# Tuning an antibody Fv against a RHIM domain-containing protein

The target is a RHIM domain-containing protein from Actinomycetes, possibly a single domain of it: MGLSDSLSLAALGAVALSEGITFLYDEARELLKRWRERRDREVVEVPGSAAGVLDAPLSAAEVADSVVARNAESLTSLRRALIEYAEEGRVPDPGDRGLLDTVDALRRVLEVAYGQRITFRGEQREPTGSGIDVAVEADVVEGYLAGLRARGGLHPGTEVRAEMRIGRVSAGGEAVGVDLDGRSG

The starting Fv (each chain numbered sequentially, with heavy residues marked H:, light residues L: and target residues unmarked) is: VH: QVQLVQSGAEVKKPGASVKVSCKASGYTFLNYAINWVRQAPRQGLEWMGMIKPFNGLTRYAQKFKDRVTMTRDTSTSTVYMELSSLRSEDTAVYYCARIKYRPTEGNADYWGQGTLVTVSS VL: DIVMTQTPLSLSVTPGQPASISCRSSESLDDDDDDTYLYWYLHKPGQPPQLLIYLVSDRLSGVPDRFSGSGSGTDFTLKISRVEAEDVGVYYCMQLKYYPITFGGGTKVEIK

Backbone model:
């Protein structure tokens, strides 16, 4: 199974890995902050990023508040596990498998939330903003359900594959595989 | 054993720049970020920013973002803080510090001795 | 920015008597990972600041047990059970939860 992306992080030198850790740490902190400040809004707006550590720009996104809420504990604990590297300047060892797994775990949570890949310059991995597979399964949709929602579109060259298995859509309900223009609200 | 030794006091005119050095010894320089904190007369402590020596990555307080530059020289284990367009309000003692979120025995906070920068016309 | 408010601004204490310093933050310093990023420093004239208490209540090695910290959320307290001459200086609370790092305004402790 060639699906472990912690091994692609091992190809980074310590400098690039340190920059990637800091990027993921900061993104998680900002997402949690915006989520706490959302009041009664149902989405969290996340700006895009052209950070040099990325192999390509990260697109702006609207993240469903429920996605952040479901992952808030994981974002917090994974961020805490990386504080020595992100805040205190500890040099990451590209040979430390436990560290690479932690970094990749934080990245995966952010990729799910943002609906796009996050890839660092020098990795052997699908580019930032591409290769997103989304699968959603629900028995009944009574409101709005989207597999992927991104305000302002996706980075050029992004491929999205969405698969939805829905039992029933109630009157007034809507299910969308990919919503590039966003729905108001 | 861990020491952060700063450069000596400086007197500057408004509009000039100052560059304060902080030389580290007694530990692995690359493994710890260095913060800069200042204290103006009769005022409290104010954080200015930090630098990670390993890759040169910096964070600056918004107040100083357009005037401060932090750099390092890994061959001499030294960090630098440069503050430009000096004003009389920049008169302060400037500290470099290694700050630890979760200190442990033998791995704690360390602060430089401080550098007085006086800005006067 | 997280605003840190200390009270009182100064204390004049008879040697051997207790002292209590309050710090209030504009936002909760608690994190969901059970850490609370509140720290206490002592700044003596002619010396750099020195850390006394980290993560609200943990004493740094070498700090006398007459120093204790407590609190949660936005309200924190540093207590000195018996003030000694060597405790004179300005005490600062500091938060490390969010950038920029911010300090309280300081509390000057003097011996009467």
């Amino acid at each position: 199974m060639g699906l472990s992306d912690s091994l692609s992080l091992a190809a980074l030198g310590a400098v690039a890995l340190s920059e990637g850790i800091t990027f993921l740490y900061d993104e998680a902190r900002e997402l949690l902050k915006r989520w706490r400040e959302r009041r009664d809004r149902e989405v969290v707006e996340v700006p895009g990023s052209a950070a040099g550590v990325l192999d390509a720009p990260l697109s702006a996104a609207e993240v469903a508040d429920s996605v952040v809420a479901r992952n808030a504990e994981s974002l917090t604990s994974l961020r805490r596990a990386l504080i020595e590297y992100a805040e205190e300047g500890r040099v990451p060892d590209p040979g430390d498998r436990g560290l690479l797994d932690t970094v990749d775990a934080l990245r995966r949570v952010l990729e799910v939330a943002y609906g796009q890949r996050i890839t660092f310059r020098g990795e052997q991995r699908e580019p930032t903003g591409s290769g997103i597979d989304v699968a959603v399964e629900a028995d009944v949709v009574e409101g709005y359900l989207a597999g992927l929602r991104a305000r302002g579109g996706l980075h050029p060259g992004t491929e999205v594959r969405a698969e939805m298995r829905i039992g029933r859509v109630s009157a007034g309900g809507e299910a969308v595989g990919v919503d590039l223009d966003g729905r108001s609200g | 054993q861990v020491q952060l030794v700063q450069s000596g006091a400086e007197v500057k005119k408004p509009g000039a720049s100052v560059k304060v050095s902080c030389k580290a010894s007694g530990y692995t320089f690359l493994n710890y970020a260095i913060n800069w904190v200042r204290q103006a007369p009769r005022q409290g402590l104010e954080w200015m920013g930090m630098i990670k020596p390993f890759n040169g990555l910096t964070r600056y307080a918004q107040k100083f973002k357009d005037r401060v530059t932090m750099t390092r020289d890994t061959s001499t284990s030294t960090v630098y803080m440069e503050l430009s367009s000096l004003r009389s309000e920049d008169t302060a003692v400037y500290y470099c510090a290694r700050i630890k979120y979760r200190p442990t025995e033998g791995n704690a906070d360390y602060w430089g001795q401080g550098t007085l920068v006086t800005v006067s016309s | 920015d997280i605003v840190m408010t200390q009270t009182p601004l100064s204390l004049s204490v008879t040697p051997g008597q207790p002292a209590s310093i309050s710090c209030r933050s504009s936002e909760s310093l608690d994190d969901d990972d059970d850490d609370t990023y509140l720290y206490w420093y002592l700044h003596k004239p002619g010396q750099p600041p020195q850390l006394l208490i980290y993560l609200v209540s943990d004493r740094l090695s070498g700090v006398p047990d007459r120093f204790s910290g407590s609190g949660s959320g936005t309200d924190f307290t540093l207590k000195i059970s018996r003030v000694e001459a060597e405790d004179v200086g300005v005490y600062y609370c500091m938060q490390l939860k969010y950038y920029p790092i911010t300090f309280g305004g300081g509390t000057k402790v003097e011996i009467k």

Every structure and binding outcome here is a computed prediction, not a measurement.

## H:F54V/L:D31E

Q: Does H:F54V/L:D31E strengthen binding to the target?

A: No, predicted binding gets weaker. In the baseline, the best design so far, H:F54 rests against A14, V15, S18 and V91, while L:D31 grazes T76 and R79. The mutant cannot be placed reliably on the target, so its contacts cannot explain the loss.

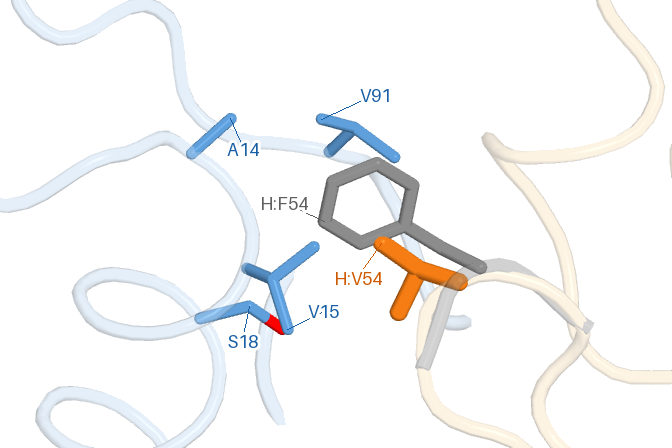
H:F54V is shown with the old side chain gray, the new one orange and target residues A14, V15, S18 and V91 blue. These views use one predicted model apiece and draw its polar contacts as dashes; the text counts only contacts that most of the models share.

## H:F54S/L:D33T

Q: Is H:F54S/L:D33T worth making?

A: Probably not; binding is predicted to fall. The pair removes the H:F54 ring and the charge that lets L:D33 form a salt bridge with R80. Either loss could matter, but no dependable bound structure emerges.

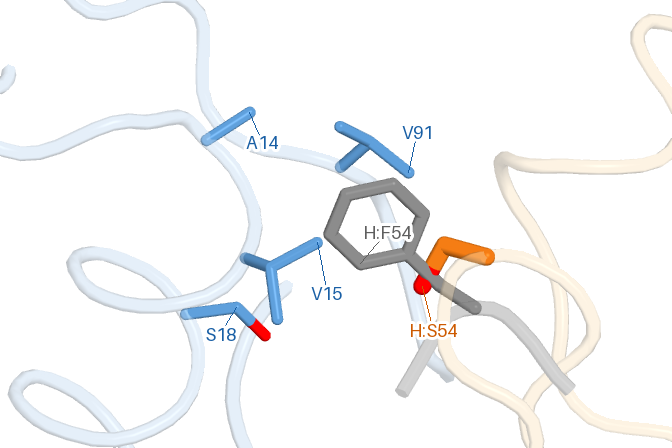
H:F54S is shown beside target A14, V15, S18 and V91.

## H:F54L

Q: If H:F54L were adopted, would it be worth keeping?

A: Not especially; predicted binding barely changes, and the baseline stays. Leucine holds V15 and V91 but gives up A14 and S18, and H:N31 loses its hydrogen bond to V91. A smaller hydrophobic side chain seems sufficient for this largely nonpolar patch.

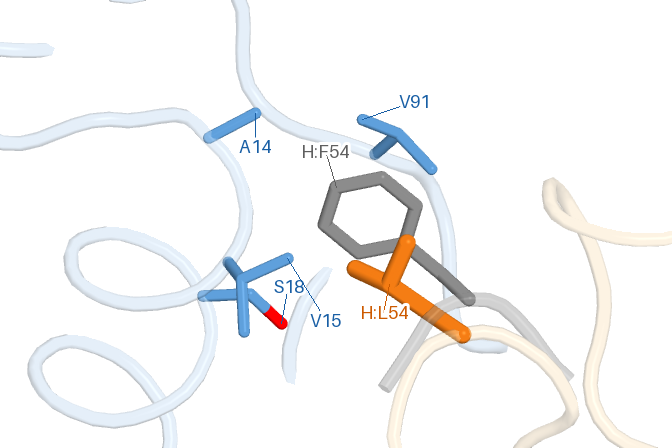
H:F54L is shown beside target A14, V15, S18 and V91.

## H:N31D

Q: Does the H:N31D mutant bind less well than the baseline?

A: No, it is predicted to bind about as well, and H:N31 stays. Aspartate, close to asparagine in shape, keeps the backbone-to-backbone hydrogen bond with R90 and the bond to the V91 backbone.

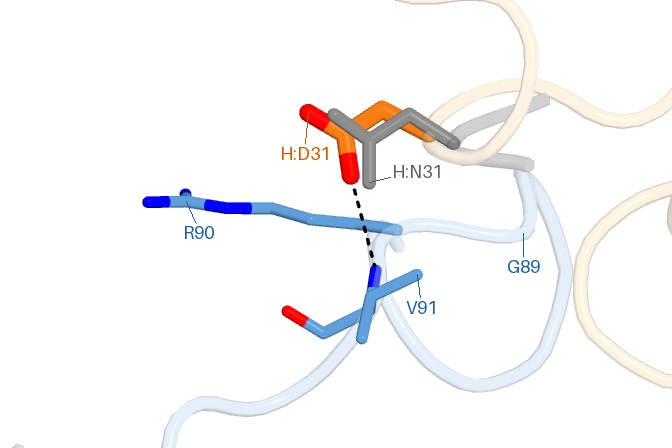
H:N31D is shown beside target G89, R90 and V91.

## H:Y32H/L:D34E

Q: What's the verdict on H:Y32H/L:D34E?

A: Favourable: predicted binding improves, and this mutant becomes the baseline. H:H32 only brushes E88 and G89, as the tyrosine does, and neither L:D34 nor L:E34 engages the target steadily. The contacts do not explain the gain, and neither substitution can be credited alone.

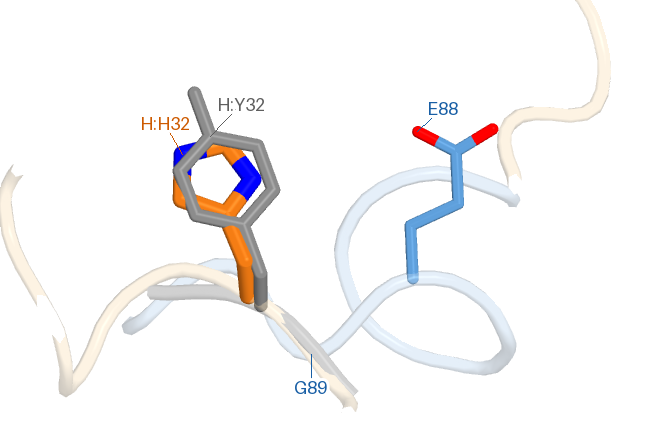
H:Y32H is shown beside target E88 and G89.

## H:N55D

Q: Does H:N55D strengthen binding?

A: Yes, predicted binding becomes much stronger, and the substitution joins the baseline. H:N55, in CDR-H2, merely skims V15, S18 and E19 on a target helix. Aspartate hydrogen-bonds to S18 and settles against E19.

H:K52 also gains a hydrogen bond to S18 while losing its bond to the A86 backbone, H:M50 meets E87, and H:N31 closes against V91. A carboxylate is a good acceptor for a serine hydroxyl and may also orient H:K52, apparently outweighing any repulsion from E19.

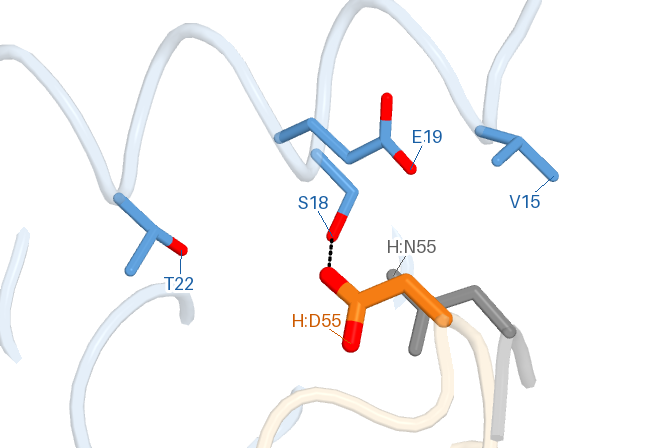
H:N55D is shown beside target V15, S18, E19 and T22.

## H:N31Y

Q: Is H:N31Y worth a try?

A: Probably not; weaker binding is expected. Tyrosine still leans on V91 but loses asparagine's hydrogen bonds to the R90 and V91 backbone. The baseline's salt bridge from L:D31 to R36 also goes. The ring may be too bulky to let CDR-H1 align with this target loop.

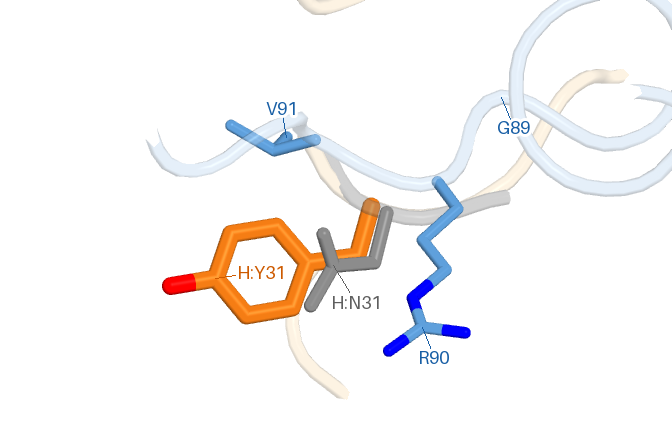
H:N31Y is shown beside target G89, R90 and V91.

## H:D55Q/L:Y98E

Q: Would H:D55Q/L:Y98E be worth keeping?

A: No, modelled binding declines. H:Q55 loses the S18 hydrogen bond and only skims the helix. H:K52 lets go of S18 and the Y85 backbone, returning to A86, and H:M50 leaves E87. L:Y98E trades a faint contact with R36 for one with K33. Disruption around H:D55 is the likelier cause, though the pair cannot prove it.

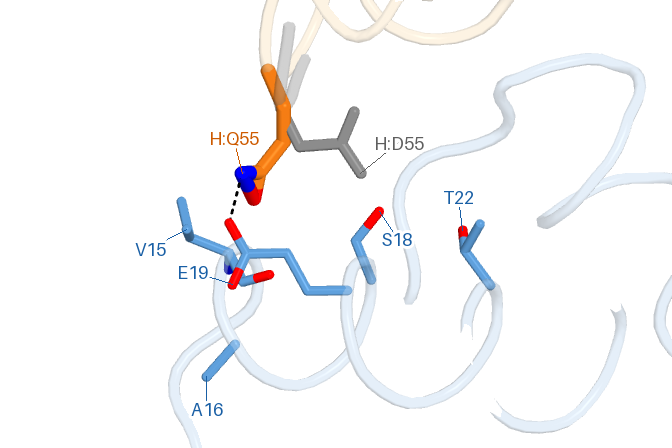
H:D55Q is shown beside target V15, A16, S18, E19 and T22.

## H:N31V

Q: Does the H:N31V mutant bind less well than the baseline?

A: Yes, far less well in the prediction. Valine stays against V91 but forfeits the hydrogen bonds to R90 and V91, and a new bond from H:R59 to the A86 backbone does not compensate. Its branched, nonpolar side chain cannot hydrogen-bond and may also distort the backbone pairing.

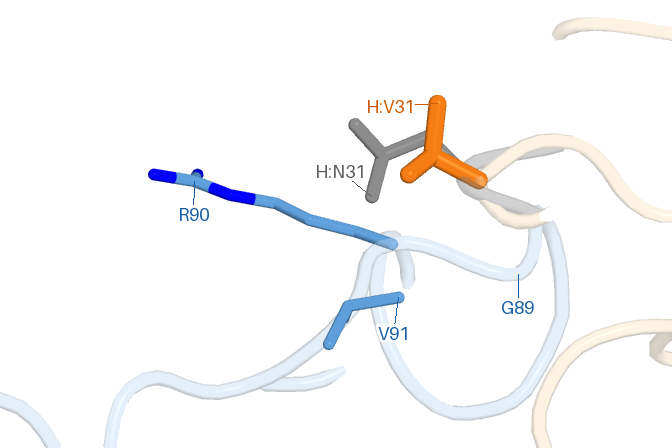
H:N31V is shown beside target G89, R90 and V91.

## H:N31Q

Q: What's the verdict on H:N31Q?

A: Neutral: predicted binding is about the same, so the baseline stands. Glutamine preserves asparagine's contacts with R90 and V91, suggesting that a slim polar side chain fits even when longer. Elsewhere, H:R59 gains a bond to the A86 backbone and L:D31 loses its bridge to R36.

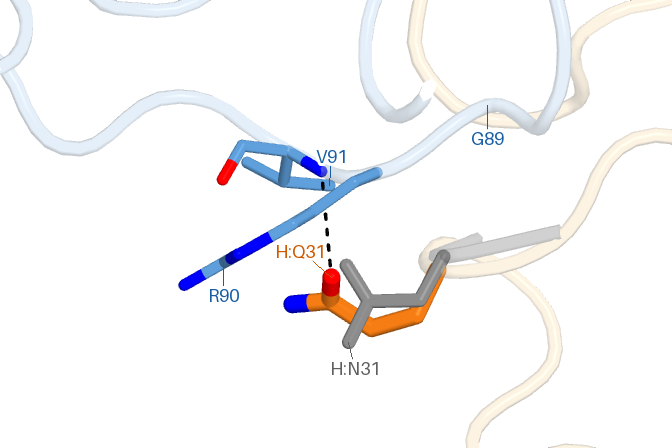
H:N31Q is shown beside target G89, R90 and V91.

## H:F54V

Q: Does H:F54V alone strengthen binding?

A: No, computed binding stays about the same, and H:F54 remains. Valine keeps S18 and V91 but loses A14 and V15, and the L:D31 bridge to R36 disappears. This casts suspicion on L:D31E in the first mutant, although the baseline has since changed.

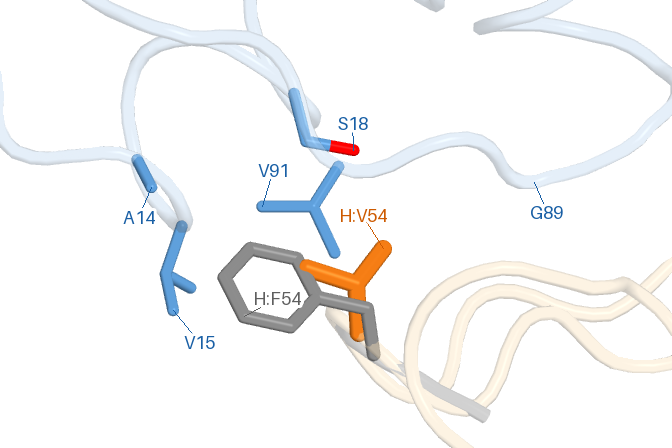
H:F54V is shown beside target A14, V15, S18, G89 and V91.

## H:L57D/L:Y37N

Q: Is H:L57D/L:Y37N worth making?

A: Probably not; binding is predicted to fall sharply. H:L57 lies against T22 and L:Y37 grazes R80 and I83, whereas neither replacement holds a lasting contact. H:K52 trades S18 and Y85 for A86, H:M50 leaves E87, and H:D55 now sits near the like charge of E19. Another acid may be unwelcome beside this helix, but L:Y37N could contribute too.

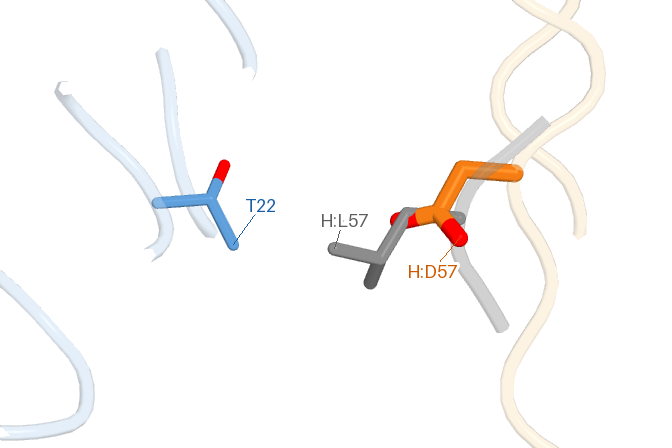
H:L57D is shown beside target T22.

## H:F54L/H:D55N

Q: If H:F54L/H:D55N were adopted, would it be worth keeping?

A: No, predicted binding declines. H:L54 again covers only V15 and V91, while H:N55 loses the S18 bond and scarcely reaches E19. H:K52 again trades S18 and Y85 for A86, and H:M50 leaves E87. Since H:F54L alone is neutral in the starting design, losing the aspartate is the probable cause.

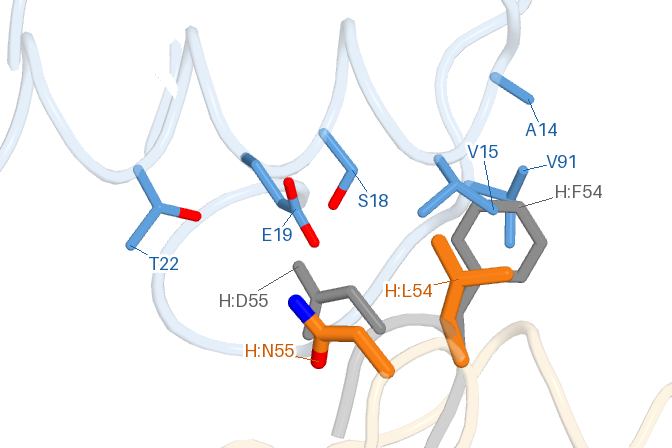
H:F54L/H:D55N is shown beside target A14, V15, S18, E19, T22 and V91.

## L:Y99I

Q: Does the L:Y99I mutant bind less well than the baseline?

A: No, it is expected to bind about as well, and L:Y99 stays. Tyrosine lies against R29 and E87 and hydrogen-bonds to E87. Isoleucine only grazes them, and the L:D31 bridge to R36 is lost. The contacts do not explain why this costs so little.

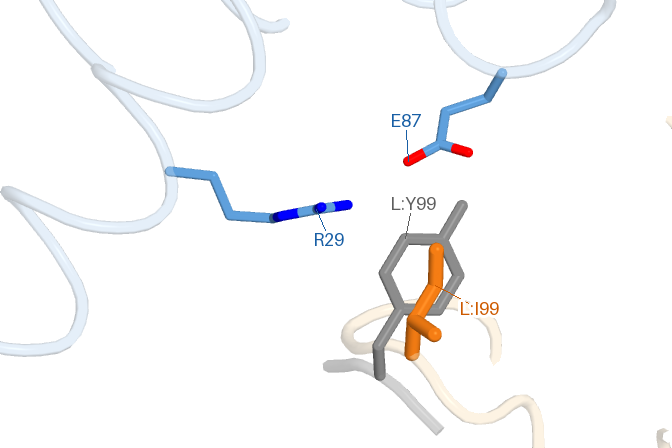
L:Y99I is shown beside target R29 and E87.

## H:Y32H/H:N55D/L:D34E and what the target wants

The best design carries these substitutions and is predicted to bind far better than the start, with a confidently modelled interface: VH: QVQLVQSGAEVKKPGASVKVSCKASGYTFLNHAINWVRQAPRQGLEWMGMIKPFDGLTRYAQKFKDRVTMTRDTSTSTVYMELSSLRSEDTAVYYCARIKYRPTEGNADYWGQGTLVTVSS VL: DIVMTQTPLSLSVTPGQPASISCRSSESLDDDDEDTYLYWYLHKPGQPPQLLIYLVSDRLSGVPDRFSGSGSGTDFTLKISRVEAEDVGVYYCMQLKYYPITFGGGTKVEIK

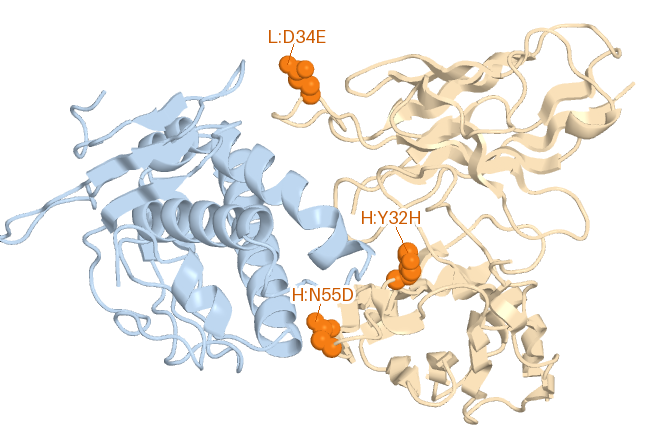
The whole final complex is shown with the target pale blue, the binder pale orange and side chains that differ from the start as orange spheres.

The predictions most clearly favour aspartate at H:55, bonding to S18 alongside H:K52. At H:31 they favour a slim polar residue (asparagine, aspartate or glutamine) that preserves hydrogen bonding to the R90 and V91 backbone. H:Y32H/L:D34E is favoured as a pair, for unclear reasons. H:54 accepts smaller hydrophobic residues as single substitutions, and L:99 tolerates isoleucine.

The modelled interface also rests on H:A33, H:K100 and H:Y101 around E88, H:L57 against T22, and H:R59 bridging D26 and E87. Acidic CDR-L1 residues pair with R36, R79 and R80. None of these positions is tested alone.

The predictions argue against tyrosine and especially valine at H:31, and against exchanging H:D55 for an amide. They also disfavour H:L57D/L:Y37N, and shrinking H:F54 while altering L:D31 or L:D33.